Researcher: The target is the peptidase propeptide and YPEB domain-containing protein from Alphaproteobacteria, with this sequence: MKHLILAAPFVLLVATPALADDRPPTPDERVRIEAALRGEGYTSWGSIELDDNRVWEVDDAIDDEGKEWDLELDTQSLAISKKDD

The starting antibody Fv, numbered sequentially along each chain, is: VH: QVQLQQSGPRLVRPSQTLSLTCAISGDSVSSTTAAWSWIRQSPSRGLEWLGRTYYFSTWSNDYAVSVKSRITVNPDTSRNQFTLQLNSVTPEDTALYYCARLDYASGGTRVGFQYWGQGTLVTVSS VL: QSALTQPASVSGSPGQSITISCTGTSSDVGFLPLVSWYQQHPDKAPKVLLYEVKNRISGVSSRFSGSKSGNTASLTISGLQAEDQADYHCSSLASSNVWVFGGGTKLTVL

Modeller: All structures and binding effects here are computed predictions, and none is a laboratory measurement.

Researcher: The first step is heavy T109G, in CDR-H3. What happens?

Modeller: It is predicted to strengthen binding and becomes the working design. The threonine rests against target V31, whereas glycine hardly reaches it. The pose shifts, and heavy Y54 leaves target P27. Lost contacts alone don't explain a gain, though glycine may let the loop settle more comfortably.

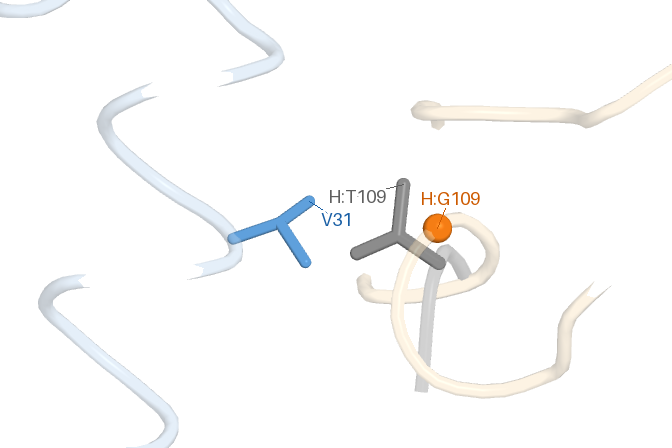
Heavy T109G beside target V31, with the old side chain gray, the new one orange and target residues blue. In every panel, a dashed line is a polar contact in that particular model; the description keeps to bonds found in a majority of the models.

Researcher: What about its neighbour, heavy R110I?

Modeller: Predicted affinity falls sharply, so arginine stays. Heavy R110 lies against target R38 despite their shared positive charge. Isoleucine meets target V31 instead, and heavy Y104 loses its hydrogen bond to target D28. The new hydrophobic contact apparently cannot repay those losses.

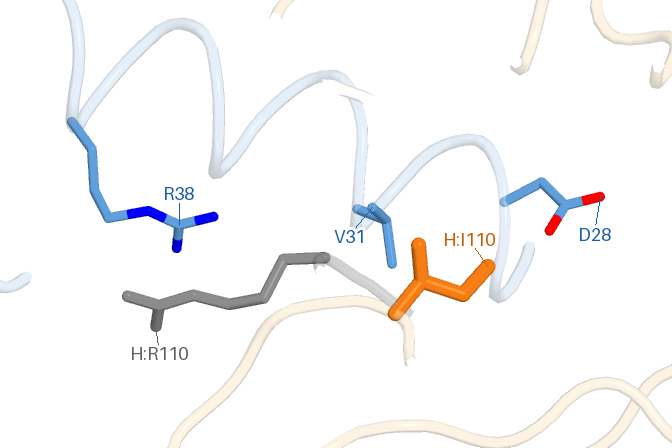
Heavy R110I with target D28, V31 and R38.

Researcher: And reversing the charge, with heavy R110E?

Modeller: That is predicted to weaken binding and is dropped. Glutamate could in principle pair with target R38, but it too sits against target V31 and forms no salt bridge. Arginine's long reach and flat end group may be worth more here than the repulsion costs.

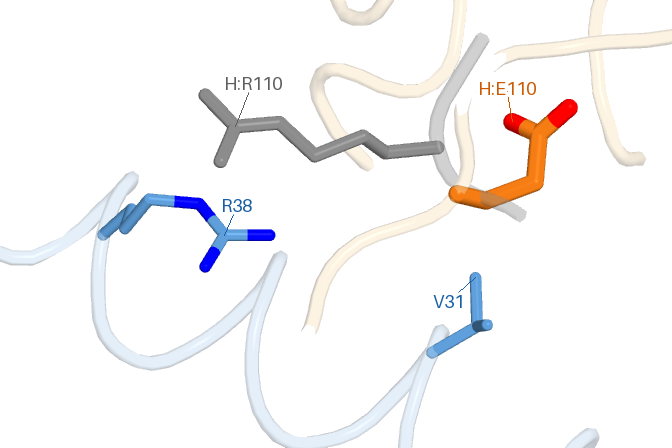
Heavy R110E with target V31 and R38.

Researcher: How does light L34D, in CDR-L1, fare?

Modeller: It is predicted to be severely damaging, and leucine is retained. Light L34 covers target V31 and A35, a nonpolar patch on a helix. The aspartate variant has no reliable placement, so its contacts are unknown. Burying a charge against that patch would probably be costly.

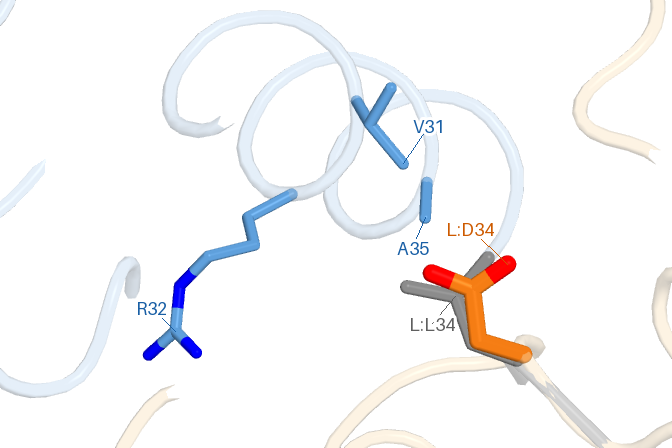
Light L34D laid onto the earlier design's pose, with target V31, R32 and A35.

Researcher: What does light P33L do in the same loop?

Modeller: It is inferior by the score and is set aside. Proline contacts target A35, while leucine contacts target A36 in a shifted pose. Light D28 gains a salt bridge with target R32, and light L93 gains contact with target D28 and a backbone hydrogen bond to target R32. However, light L32 leaves target R32 and A36, and heavy F56 leaves target T26. The larger side chain seems to displace useful packing.

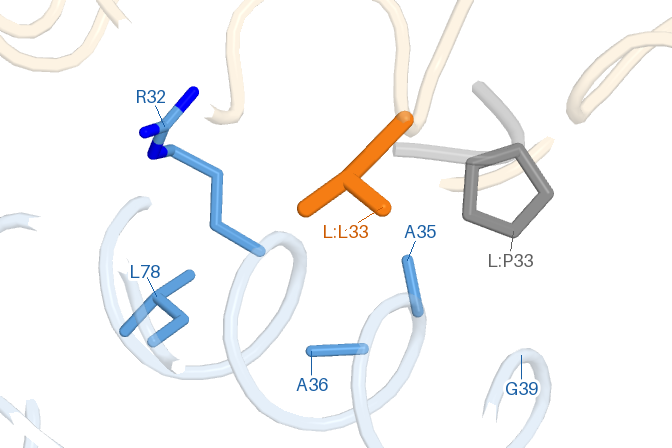
Light P33L with target R32, A35, A36, G39 and L78.

Researcher: And light E52F, in CDR-L2?

Modeller: Predicted affinity drops steeply, so the working design is unchanged. The glutamate lies against target R38 and forms a salt bridge with it. Phenylalanine cannot supply that charge pairing, which is a likely cause, although the variant's pose is too uncertain to interpret.

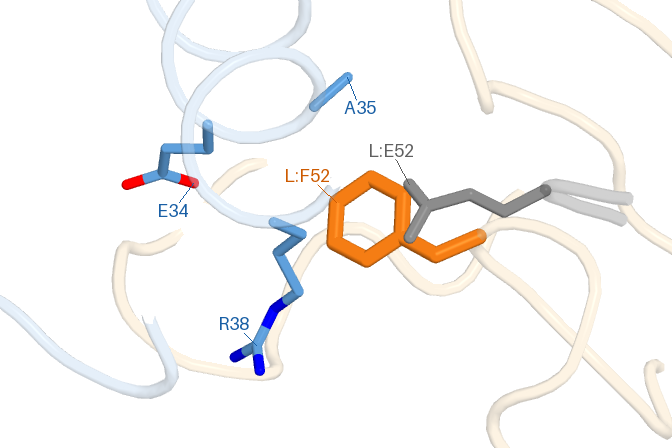
Light E52F with target E34, A35 and R38.

Researcher: Suppose heavy F56Y, in CDR-H2, is combined with heavy R110I?

Modeller: The pair is predicted to weaken binding, and neither substitution is kept from this step. Tyrosine preserves the phenylalanine's contacts with target T26 and P27. Isoleucine gives up target R38 without finding a stable partner, and light S95 loses a backbone hydrogen bond to target R32. Heavy R110I is the likelier culprit, given its result alone.

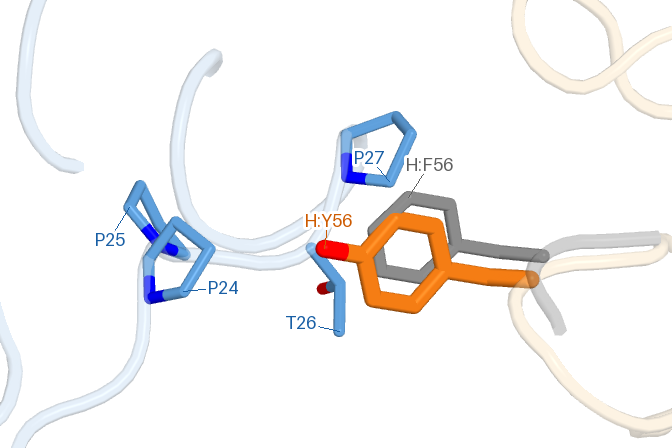
Heavy F56Y with target P24, P25, T26 and P27.

Researcher: What comes of light N97T, in CDR-L3?

Modeller: It is predicted to be advantageous and joins the working design. Asparagine hydrogen-bonds to target R32, while threonine only grazes target D28 and R32. Neighbouring light S96 now makes a backbone hydrogen bond to that arginine, and heavy F56 loses contact with target T26. The loop may hold target R32 better through its backbone than through the asparagine.

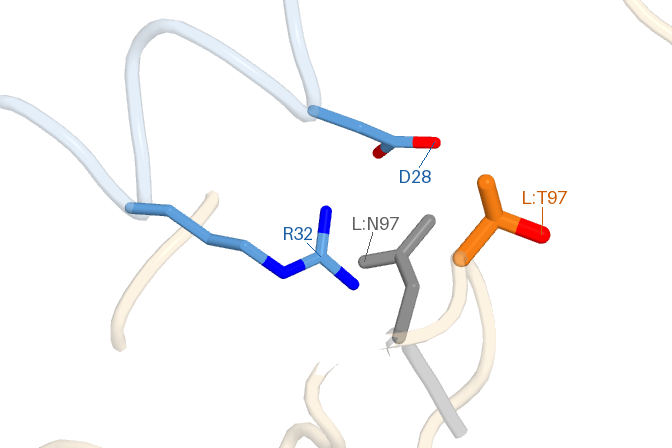
Light N97T with target D28 and R32.

Researcher: How about heavy F56Y together with light P33N?

Modeller: Predicted affinity rises, and both are carried forward. Tyrosine rests on target P27 just as phenylalanine does, and aromatic rings generally suit a proline's surface. At light position 33, a faint contact with target A35 gives way to an equally faint one with target G39. These small differences don't explain the gain, and neither substitution can be credited alone.

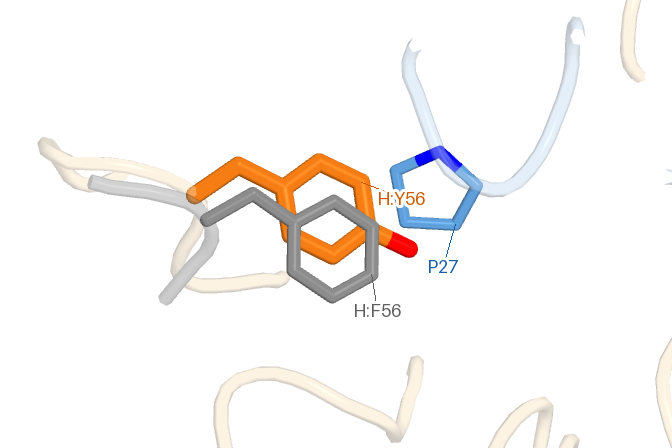
Heavy F56Y with target P27.

Researcher: What if that asparagine then changes, as light N33H?

Modeller: The variant is far inferior by the score, so asparagine remains. Histidine loses the glancing contact with target G39 and has no consistent partner. Light L32 also comes away from target A35, and light E52 no longer lies snugly against target R38. As with leucine at this position, extra bulk may disturb the surrounding interface.

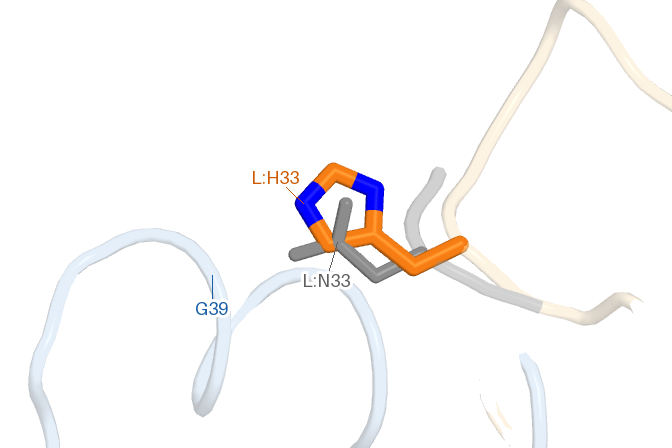
Light N33H with target G39.

Researcher: What is the effect of light F31E, also in CDR-L1?

Modeller: It is predicted to be damaging and is not adopted. The phenylalanine ring leans on target S77, in a loop, which glutamate only brushes. Light L93 picks up target D28 and V31, but light L32 loses target A35, and both heavy R110 and light E52 lose their packing against target R38. The ring may help keep the antibody seated along the helix.

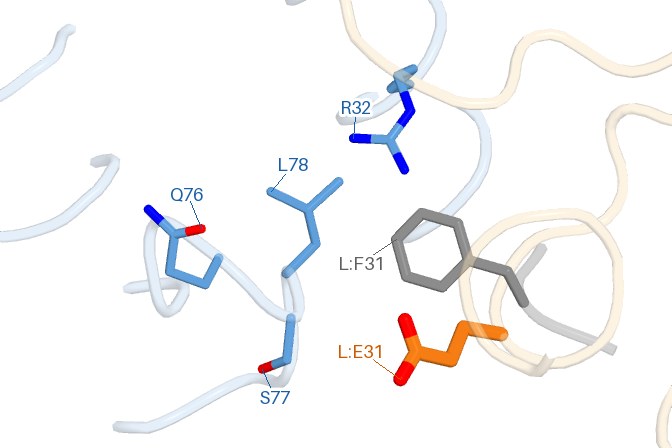
Light F31E with target R32, Q76, S77 and L78.

Researcher: How does heavy R110I behave in the current working design?

Modeller: It is predicted to weaken binding greatly and is rejected. Isoleucine again trades target R38 for V31. The pose moves and heavy Y56 reaches target P25, but packing is lost between heavy Y104 and target D28, and between light E52 and target R38. The preference for arginine thus survives the changes made elsewhere.

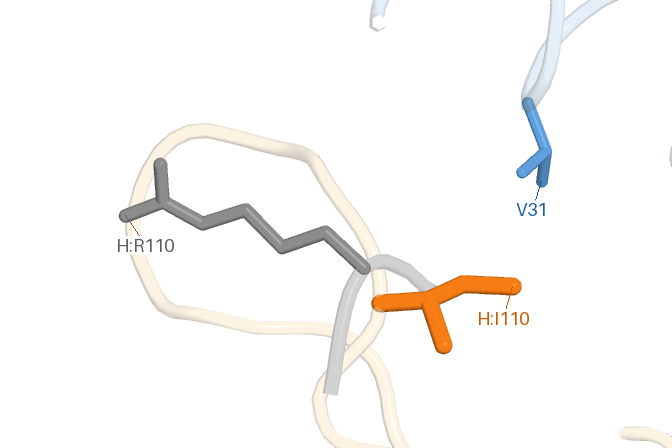
Heavy R110I with target V31, the old binder laid onto the new pose.

Researcher: And light L32K, in CDR-L1?

Modeller: Predicted affinity falls a long way, so leucine stays. It spans target R32, A35 and A36, of which lysine keeps only A36. Light E52 also loses its packing against target R38. New contacts from heavy Y54 to target P27, light F31 to target R32 and light L93 to target V31 do not compensate. A positive charge probably fits poorly over alanines and beside an arginine.

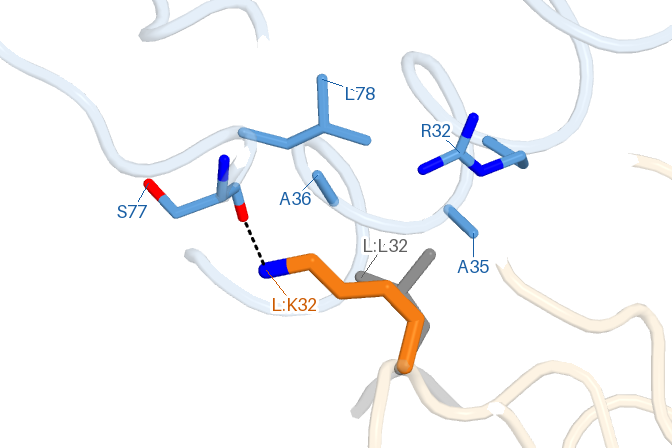
Light L32K with target R32, A35, A36, S77 and L78.

Researcher: What about heavy T32Y, in CDR-H1?

Modeller: It is predicted to be tolerated, with essentially no change, and the working design keeps threonine. That residue only skims target P27, and tyrosine makes no lasting contact, which suggests a peripheral position.

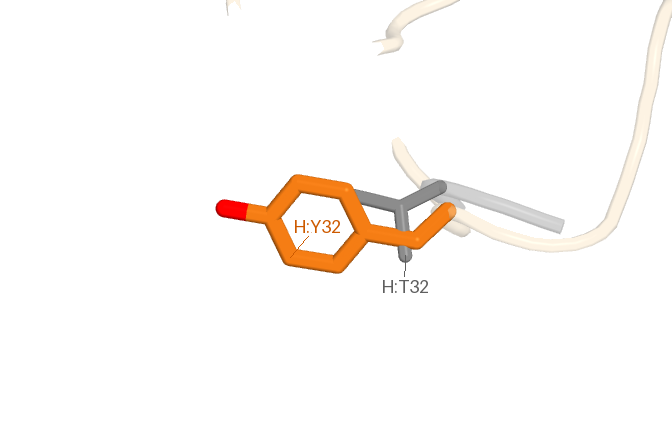
Heavy T32Y, with no target residue near enough to be drawn.

Researcher: And light S95E, in CDR-L3?

Modeller: Predicted affinity stays about level, and the substitution is not taken up. Serine and glutamate both scarcely touch target R32. An opposite charge nearby seems to add little when no salt bridge forms.

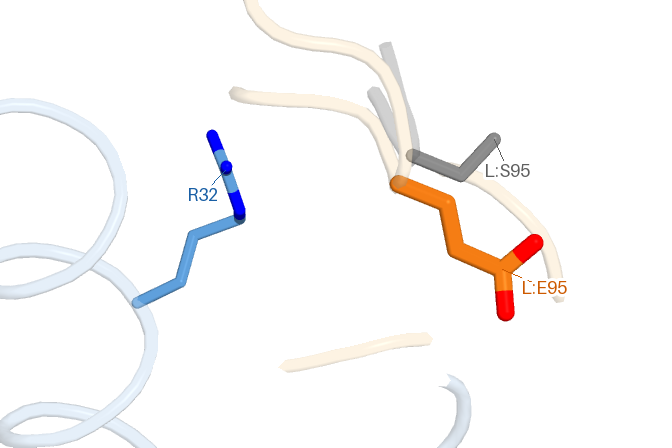
Light S95E with target R32.

Researcher: Which design ranks highest overall?

Modeller: The one carrying heavy F56Y and T109G with light P33N and N97T. It is far superior to the start by the score, and its interface is predicted with confidence. Its sequence is: VH: QVQLQQSGPRLVRPSQTLSLTCAISGDSVSSTTAAWSWIRQSPSRGLEWLGRTYYYSTWSNDYAVSVKSRITVNPDTSRNQFTLQLNSVTPEDTALYYCARLDYASGGGRVGFQYWGQGTLVTVSS VL: QSALTQPASVSGSPGQSITISCTGTSSDVGFLNLVSWYQQHPDKAPKVLLYEVKNRISGVSSRFSGSKSGNTASLTISGLQAEDQADYHCSSLASSTVWVFGGGTKLTVL

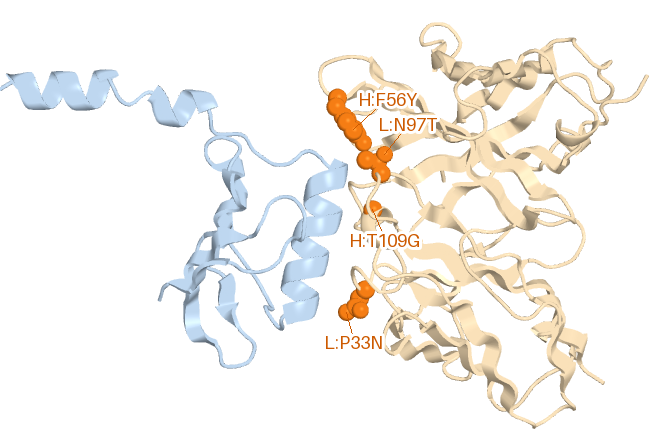
The final complex, with the target pale blue, the binder pale orange and side chains that differ from the start as orange spheres.

Researcher: What does this target want from a binder?

Modeller: The predictions favor nonpolar cover for the target's helical face at V31, A35 and A36, supplied by light L32 and L34. Around it they favor aromatic rings: heavy Y56 on target P27, heavy Y104 across target P27, D28 and V31, and light F31 on target S77.

The target's charged residues have specific partners. Target D28 takes a salt bridge from heavy R52 and a hydrogen bond from heavy Y104, though neither position is varied here. Target R32 lies against light L93 and hydrogen-bonds to the backbone of light A94 and S96. At target R38, the predictions favor an acid at light position 52 and, despite the like charge, arginine at heavy position 110.

They also favor glycine at heavy position 109 and threonine at light position 97, although each makes little direct contact. They disfavor the charged replacements tried at light positions 31, 32 and 34, bulkier side chains at light position 33, and giving up either partner of target R38.